Interviewer: The target is proteasome chaperone 3 from Cyberlindnera fabianii: MSLNATKTITEVLQGREISVQSVDFADKHLLFVRVDGEADTTFDVKAPDANTMLQLQLGGQSAAEDFTCEKTCLIGQNTNLKLGIAVNQIAKVLYTNSESRNLVISISSKLFASPSSGNEFETLVDLLQLVKRVIT

The starting binder is a nanobody: EVQLVESGGGLVQAGESLRLSCAASGSISSNAVMGWYRQPPGKQREGVAAIFRYGRILYAESVKGRFAISKANAKNTVYLQMNSLRPEDTAVYYCKVIQNFEQYWGQGTQVTVSS

Predicted starting complex, target first:
């Protein structure tokens, strides 16, 4: 197994080109979520401790619903709470599967450009499906 | 499709040891996490130990230092060595594999520890 495997999936979602790129290192997992080729905000996500990981991997919905990741904004501004929610949901998807490493997630604030838009939930759902596909 | 077969359960006295085995058949991803879970009588299923792709091993606090998880990659087999068994370790022990967002469970093997 290569220590630096890369996979990218690109789709047009809600009229925008969204791509998810996964870069796989032995000690960390990098994800890039770009809108029209750009990402502007980068988070460092700390892997959960043993108790949290085991609870997430039991498959119970209540443990997964309470999951909140420990994250730090490294690049960009963390003034858009919707990006924090998206990062938390991406981390939840990964850590409930087989992820054990810290994550670095670079993501575009354009995903949630309109605060009054009714399609933000659909965008998040579609994004999570792309994330699942790229790491499969 | 993954099928899991546990073995090694039984009845033992407190303080004794048991070794559980779980043979996985079918296509096992190099990214799969393999682990052991248990369901004590009248209680919810709980995690016991898991082993990940890059060597991270997790243990529940209640078994740390007494149980050891390992795997034999050539045989697609995961083991749980259970030492210093206590009556509270009595449970049905399940093998689990997680890969590609799917979870596969074995049928379970009964471990009973008498005082």
């Amino acid at each position: 197994m290569s220590l630096n495997a890369t996979k990218t999936i690109t789709e047009v979602l809600q009229g925008r080109e969204i791509s998810v790129q996964s870069v796989d290192f032995a000690d960390k997992h990098l994800l890039f979520v770009r809108v029209d080729g750009e990402a502007d905000t980068t988070f460092d996500v700390k892997a959960p401790d043993a108790n949290t990981m085991l609870q997430l991997q039991l498959g119970g919905q209540s443990a997964a619903e309470d999951f909140t990741c420990e994250k730090t904004c490294l690049i960009g501004q963390n003034t858009n709470l919707k990006l924090g929610i998206a990062v938390n949901q991406i981390a939840k998807v990964l850590y409930t599967n087989s992820e054990s490493r810290n994550l670095v997630i670079s993501i575009s604030s354009k995903l949630f450009a309109s605060p009054s838009s009714g399609n933000e939930f659909e965008t998040l759902v579609d994004l999570l499906q792309l994330v699942k596909r790229v790491i499969t | 499709e993954v099928q899991l077969v546990e073995s090694g359960g039984g009845l033992v006295q407190a303080g004794e040891s048991l070794r559980l085995s779980c043979a996985a058949s079918g296509s096992i991803s190099s990214n799969a996490v393999m682990g052991w879970y248990r369901q004590p009588p009248g209680k919810q299923r709980e995690g016991v130990a898991a082993i990940f792709r890059y060597g991270r091993i997790l243990y529940a606090e209640s078994v740390k230092g007494r149980f050891a998880i390992s795997k034999a990659n050539a045989k697609n087999t995961v083991y749980l060595q259970m030492n210093s068994l206590r009556p509270e370790d009595t449970a049905v022990y399940y093998c689990k594999v997680i890969q590609n967002f799917e979870q596969y469970w074995g049928q379970g093997t009964q471990v009973t520890v008498s005082s």

Where does it sit?

Designer: Across the target's A50 to G59 and T96 to R101 stretches, reaching D24 to A26 and the chain's end, K132 to T136. Numbering is sequential along each chain, not an antibody scheme. All structures and binding effects here are computed, not measured, and may be mistaken.

Interviewer: Binder R56 hydrogen-bonds to the backbone of target S100, and binder K96 to that of target Q57. True or false: R56→E/K96→R would cost binding.

Designer: True, a large loss is predicted. E56 bonds to target S100, while R96 keeps the backbone bond and meets target L58. The charge reversal may be responsible, but neither mutation is isolated.

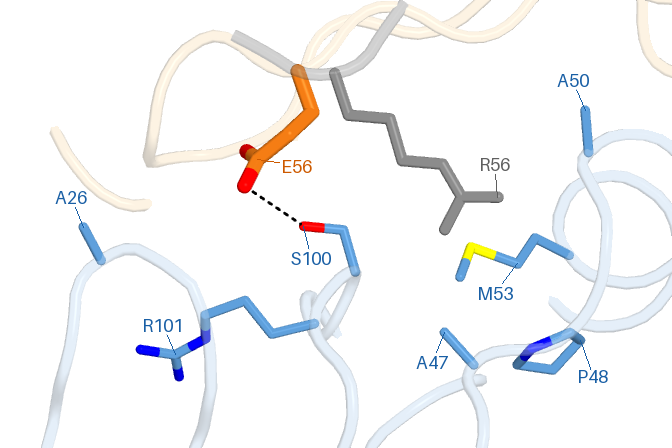
R56→E, old side chain gray and new orange, with target A26, M53, S100 and R101 in blue. Throughout, dashed lines are the polar contacts of just the one model drawn; a bond that most other predictions lack is treated as absent in the text.

Interviewer: Binder I98, in CDR3, rests against target Q57 and N97. Is I98→Q expected to increase affinity?

Designer: Yes, an increase is expected, making this the incumbent, our best so far. Glutamine hydrogen-bonds to target N97 and the T96 backbone, so its amide probably satisfies polar groups that isoleucine could only cover.

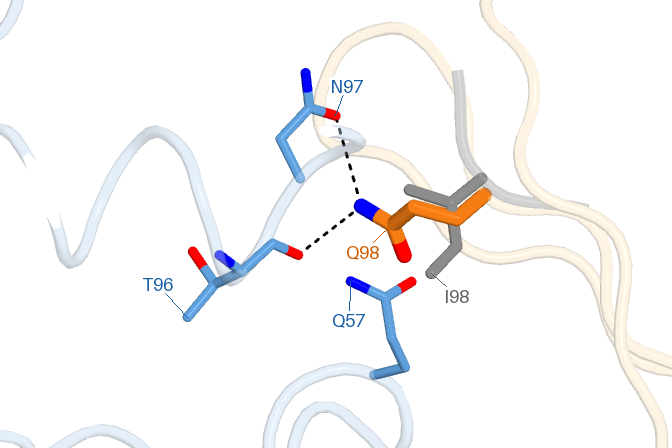
I98→Q with target Q57, T96 and N97.

Interviewer: Binder Y54 contacts target A26 and R101; binder F101 lies against target V93, N97, K132 and I135; binder Q103 grazes target Q57 to G59. Is Y54→N/F101→I/Q103→H a help, a hindrance or neither?

Designer: A large predicted hindrance. N54 has no steady partner, I101 keeps only target N97, and H103 merely skims the surface. Losing the coverage of both rings is the likely cost.

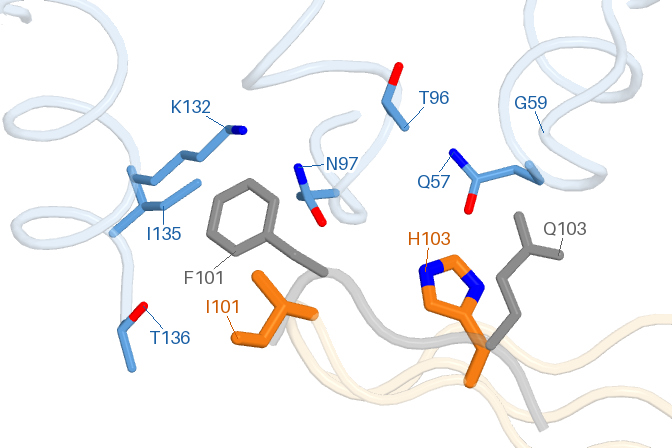
F101→I/Q103→H with target Q57, N97, K132 and I135.

Interviewer: Binder Q98 bonds to target T96 and N97, binder N100 touches target T136, and binder F101 reaches target V93 and I135. Suppose Q98→Y/N100→Y/F101→Y were introduced?

Designer: Binding is predicted to weaken greatly. Y98 keeps a bond to target N97, but those contacts with target T96, T136, V93 and I135 go. So many bulky rings may not fit this loop.

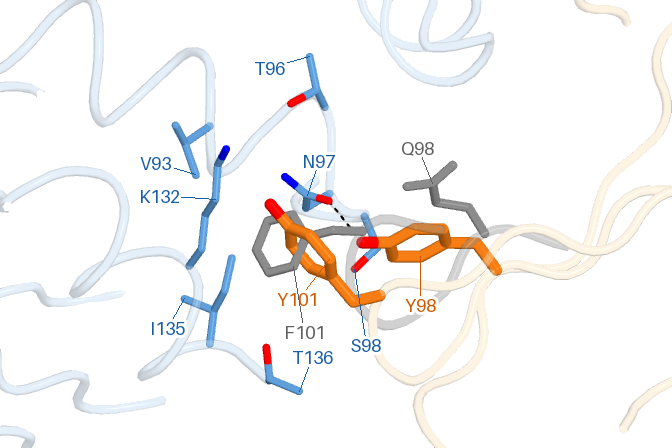
Q98→Y/F101→Y with target V93, T96, N97 and I135.

Interviewer: Binder A50 and Y59 brush target L54, and binder R56 bonds to the target S100 backbone. True or false: A50→W/R56→F/Y59→M would cost binding.

Designer: True, the predicted loss is large, and the binder cannot be placed reliably. I can only suspect that tryptophan crowds the interface, while phenylalanine cannot supply arginine's hydrogen bond.

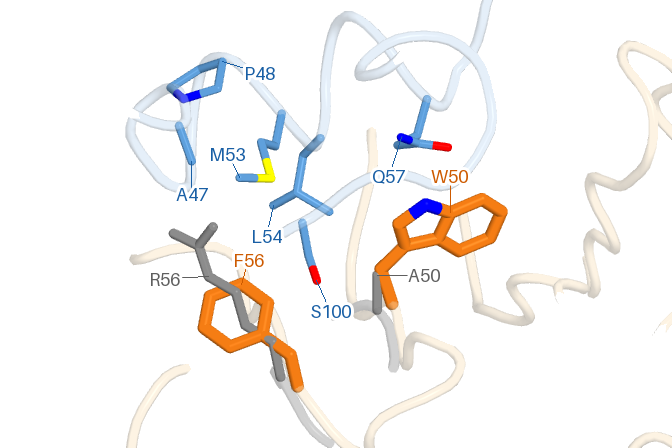
A50→W/R56→F with target M53, L54, Q57 and S100.

Interviewer: Binder N31 grazes target S98, with binder R56 and Y59 as before. Is N31→H/R56→Q/Y59→L expected to increase affinity?

Designer: No, a decrease is expected. H31 and L59 stay marginal, Q56 bonds to the target A26 backbone instead, and binder F52 loses target M53. Giving up arginine's hold on target S100 may be the cause.

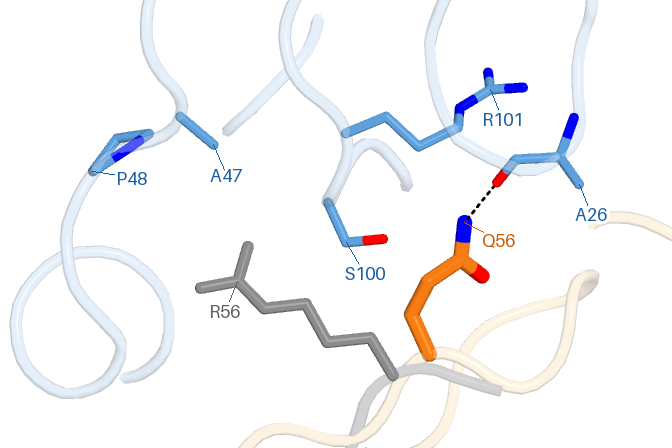
R56→Q with target A26, S100 and R101.

Interviewer: Binder F52 nestles among target M53, Q57 and S98 to S100. Binder Q98 bonds to target T96 and N97, while binder Q103 skims target Q57. Your verdict on F52→S/Q98→S/Q103→T?

Designer: A severe predicted hindrance, with no trustworthy bound arrangement. Serine is probably too small to replace a ring spanning both target stretches, though the other mutations may contribute.

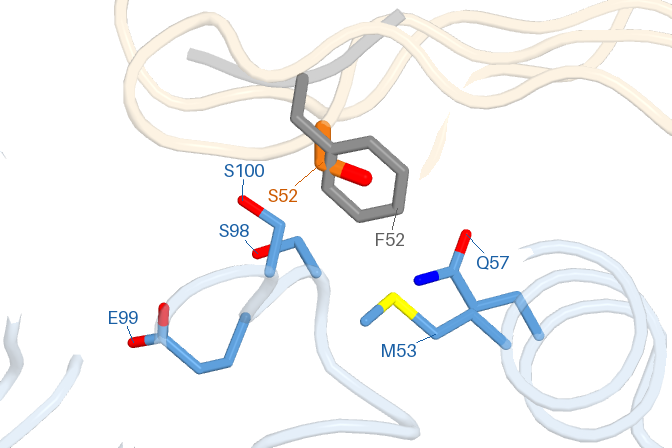
F52→S with target M53, Q57 and S98 to S100.

Interviewer: Suppose A50→S came alone, where the binder's alanine brushes target L54. What would happen?

Designer: Little change is predicted, so the incumbent stays. Serine makes the same glancing contact, and its hydroxyl apparently adds nothing useful.

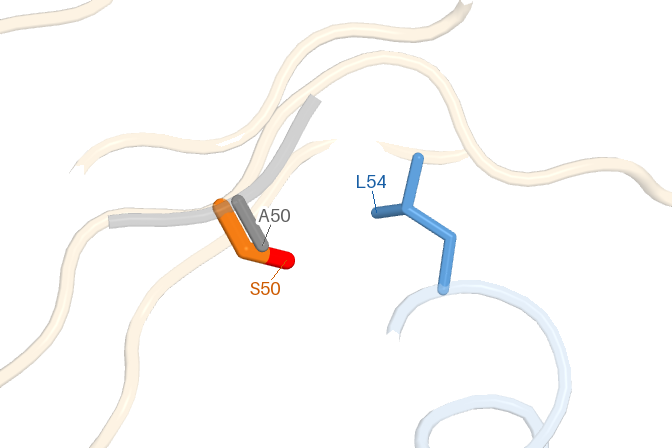
A50→S with target L54.

Interviewer: Binder N100 leans on target T136. True or false: N100→R would cost binding.

Designer: True, a loss is predicted. Arginine still meets target T136, but binder F101 loses target V93 and its backbone bond to target N97, and binder Q98 sits less snugly. The longer side chain seems to disturb its CDR3 neighbours.

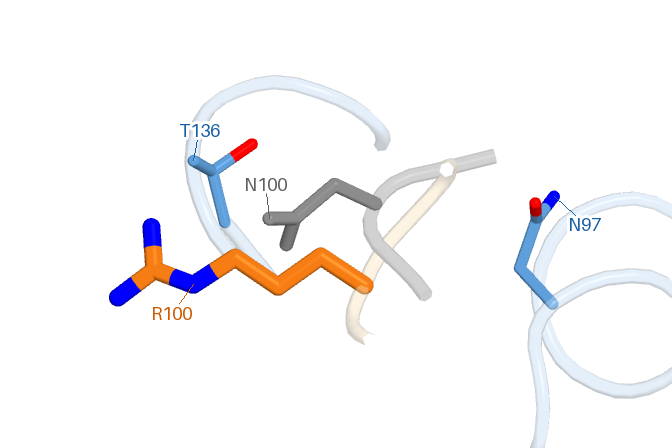
N100→R with target N97 and T136.

Interviewer: Binder F52 spans target M53, Q57 and S98 to S100, and binder R53 currently just grazes target D24. Is F52→Y/R53→K expected to increase affinity?

Designer: Yes, an increase is expected, and both join the incumbent. Y52 keeps those contacts except target Q57, while K53 has no steady partner. Ring and charge are conserved, but the contacts don't explain the gain.

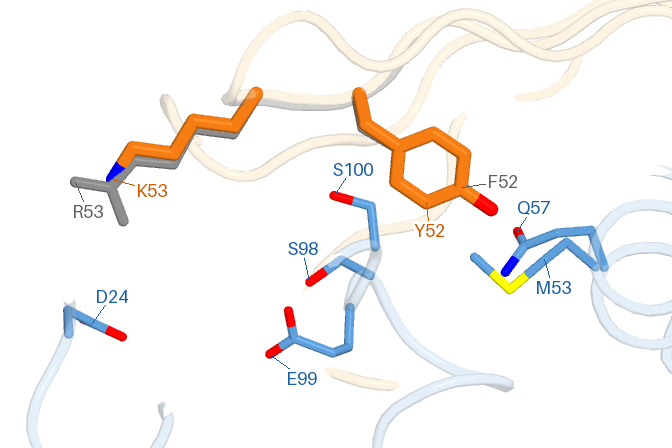
F52→Y/R53→K with target D24, M53, Q57 and S98 to S100.

Interviewer: Binder L58 sits against target A50, M53 and L54. Is L58→A a help, a hindrance or neither?

Designer: Neither, by prediction, so leucine stays. Alanine retains target A50 and L54, suggesting that reaching target M53 from here matters little.

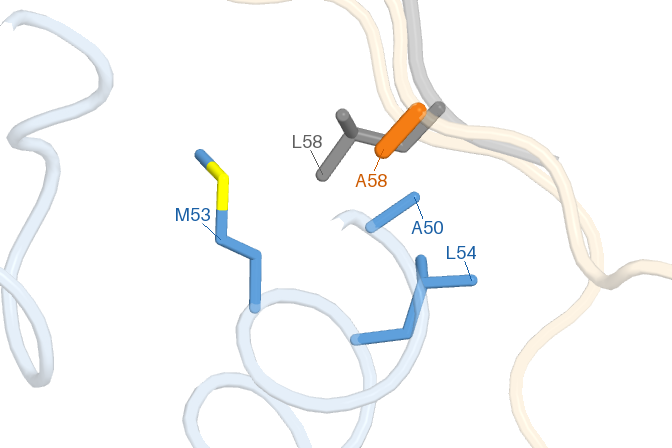
L58→A with target A50, M53 and L54.

Interviewer: Binder Q98 bonds to target N97, binder F101 covers target V93, N97, K132 and I135, and binder Q103 skims target Q57 to G59. Suppose Q98→I/F101→L/Q103→H were introduced?

Designer: Predicted binding improves, and this becomes the incumbent. I98 regains target Q57, L101 lies against target N97, K132, I135 and T136, and H103 hydrogen-bonds to target N97. Binder Y52 gains a bond to target Q57, and binder Y37 to the target L54 backbone. Histidine may take over glutamine's polar role, which would explain why undoing an earlier gain is tolerated, but no mutation earns the credit alone.

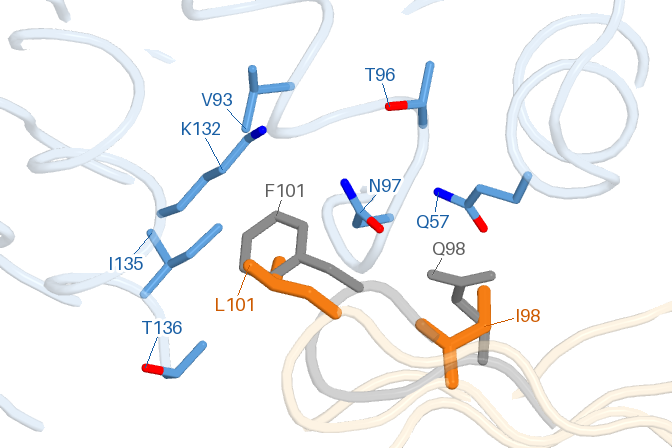
Q98→I/F101→L with target Q57, N97, K132, I135 and T136.

Interviewer: Binder K53 now forms a salt bridge with target D24. Binder Y54 bonds to that aspartate and covers target N4, F25 and A26, while binder N100 grazes target T136. True or false: K53→I/Y54→V/N100→S would cost binding.

Designer: True, weaker binding is predicted. I53 and S100 of the binder lack steady contacts, and V54 only brushes target S100. These hydrocarbon side chains cannot bond to the aspartate, which probably releases that patch.

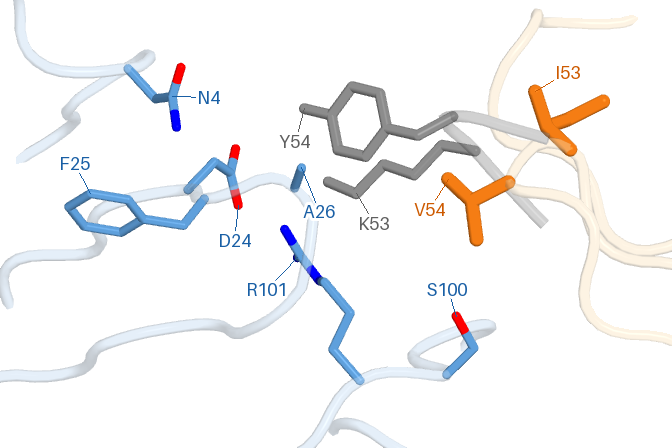
K53→I/Y54→V with target N4, D24, F25 and A26.

Interviewer: Binder Y52 bonds to target Q57, binder Y59 skims target A50, N51 and L54, and binder I98 contacts target Q57 and N97. Is Y52→N/Y59→W/I98→E expected to increase affinity?

Designer: No, a large decrease is expected, and no dependable placement emerges. Removing the ring at 52 is again a suspect, although this round also adds bulk and a negative charge.

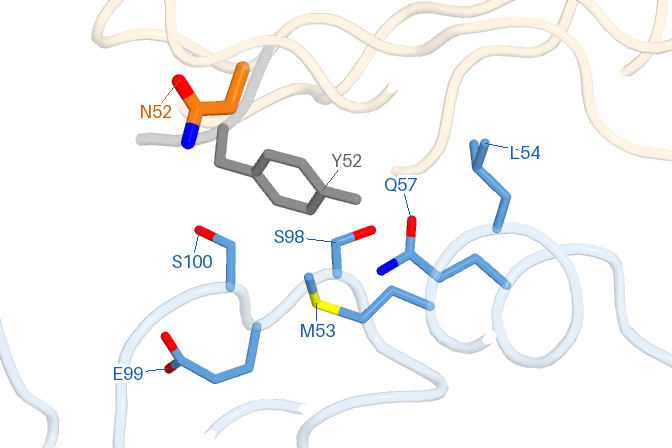
Y52→N with target M53, Q57 and S98 to S100.

Interviewer: Binder L58 touches target A50 and M53. Your verdict on L58→Y?

Designer: A predicted hindrance. Tyrosine adds target L54 and S100, but binder K53 loses its salt bridge, and binder Y52 no longer rests against target Q57. The larger ring probably shifts CDR2, gaining local contact at the expense of better interactions.

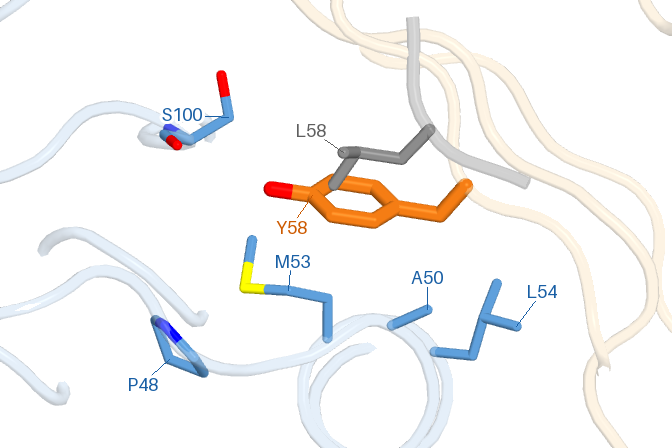
L58→Y with target A50, M53, L54 and S100.

Interviewer: Binder Y52 engages target Q57 and S98 to S100, and binder K96 bonds to the backbone of target Q57 and L58. Suppose Y52→L/K96→L were introduced?

Designer: Predicted binding falls sharply. L52 keeps only target S100, L96 hardly reaches target Q57, and CDR2 loses its hold on target D24. Leucine seemingly replaces neither a broad ring nor an amine bonding to carbonyls at a helix end, though their shares are unknown.

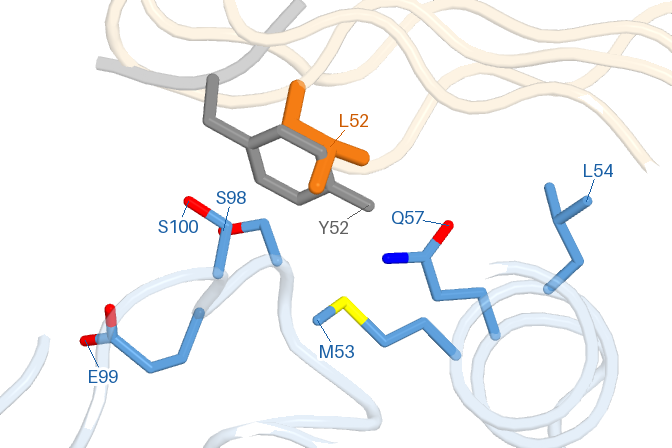
Y52→L with target Q57 and S98 to S100.

Interviewer: Binder K53 pairs with target D24 but lies near the like charge of target R101. True or false: K53→Y would cost binding.

Designer: True, a loss is predicted. Tyrosine only grazes both, and binder Y54 trades its bond to target D24 for bonds along target S98 to S100. The salt bridge seems to outweigh the nearby repulsion.

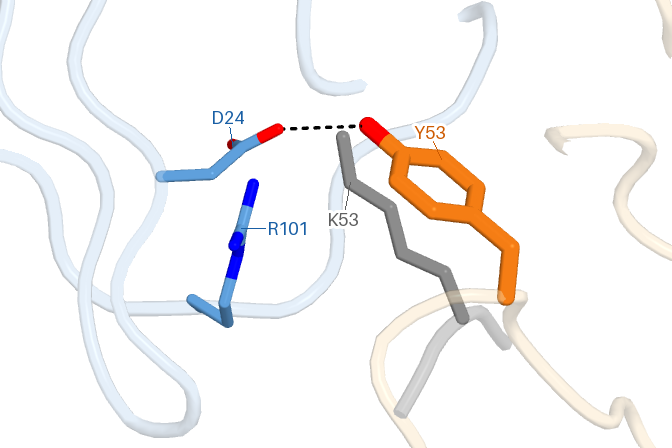
K53→Y with target D24 and R101.

Interviewer: Which design comes out best?

Designer: The incumbent carrying F52→Y/R53→K/F101→L/Q103→H, with position 98 back at isoleucine. It is predicted to bind far better than the start, with a confidently modelled interface: EVQLVESGGGLVQAGESLRLSCAASGSISSNAVMGWYRQPPGKQREGVAAIYKYGRILYAESVKGRFAISKANAKNTVYLQMNSLRPEDTAVYYCKVIQNLEHYWGQGTQVTVSS

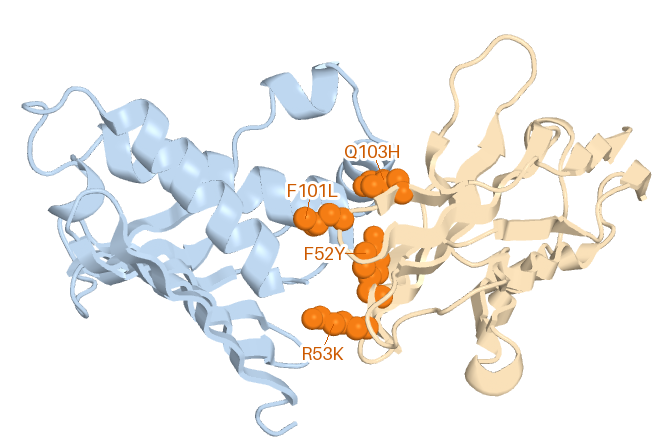
The whole complex, target pale blue and binder pale orange, with side chains that differ from the start as orange spheres.

Interviewer: What does this target want from a binder?

Designer: In CDR2, the predictions favor an aromatic ring at 52, between target Q57 and S98 to S100; lysine at 53 and tyrosine at 54, facing target D24; and arginine at 56, bonding to target S100.

In CDR3, they favor lysine at 96 for the backbone of target Q57 and L58, a hydrogen-bonding partner for target N97 at binder 98 or 103, and leucine or phenylalanine at 101 against target K132 and I135. The binder's framework residues Y37, R45 and W105 also cover target L58, though no round varies them.

Many of these preferences rest on combined mutations. With that caution, the predictions argue against stripping the rings from binder 52 or 54, removing the positive charges at 53, 56 or 96, and adding bulk at 50, 58 or 100.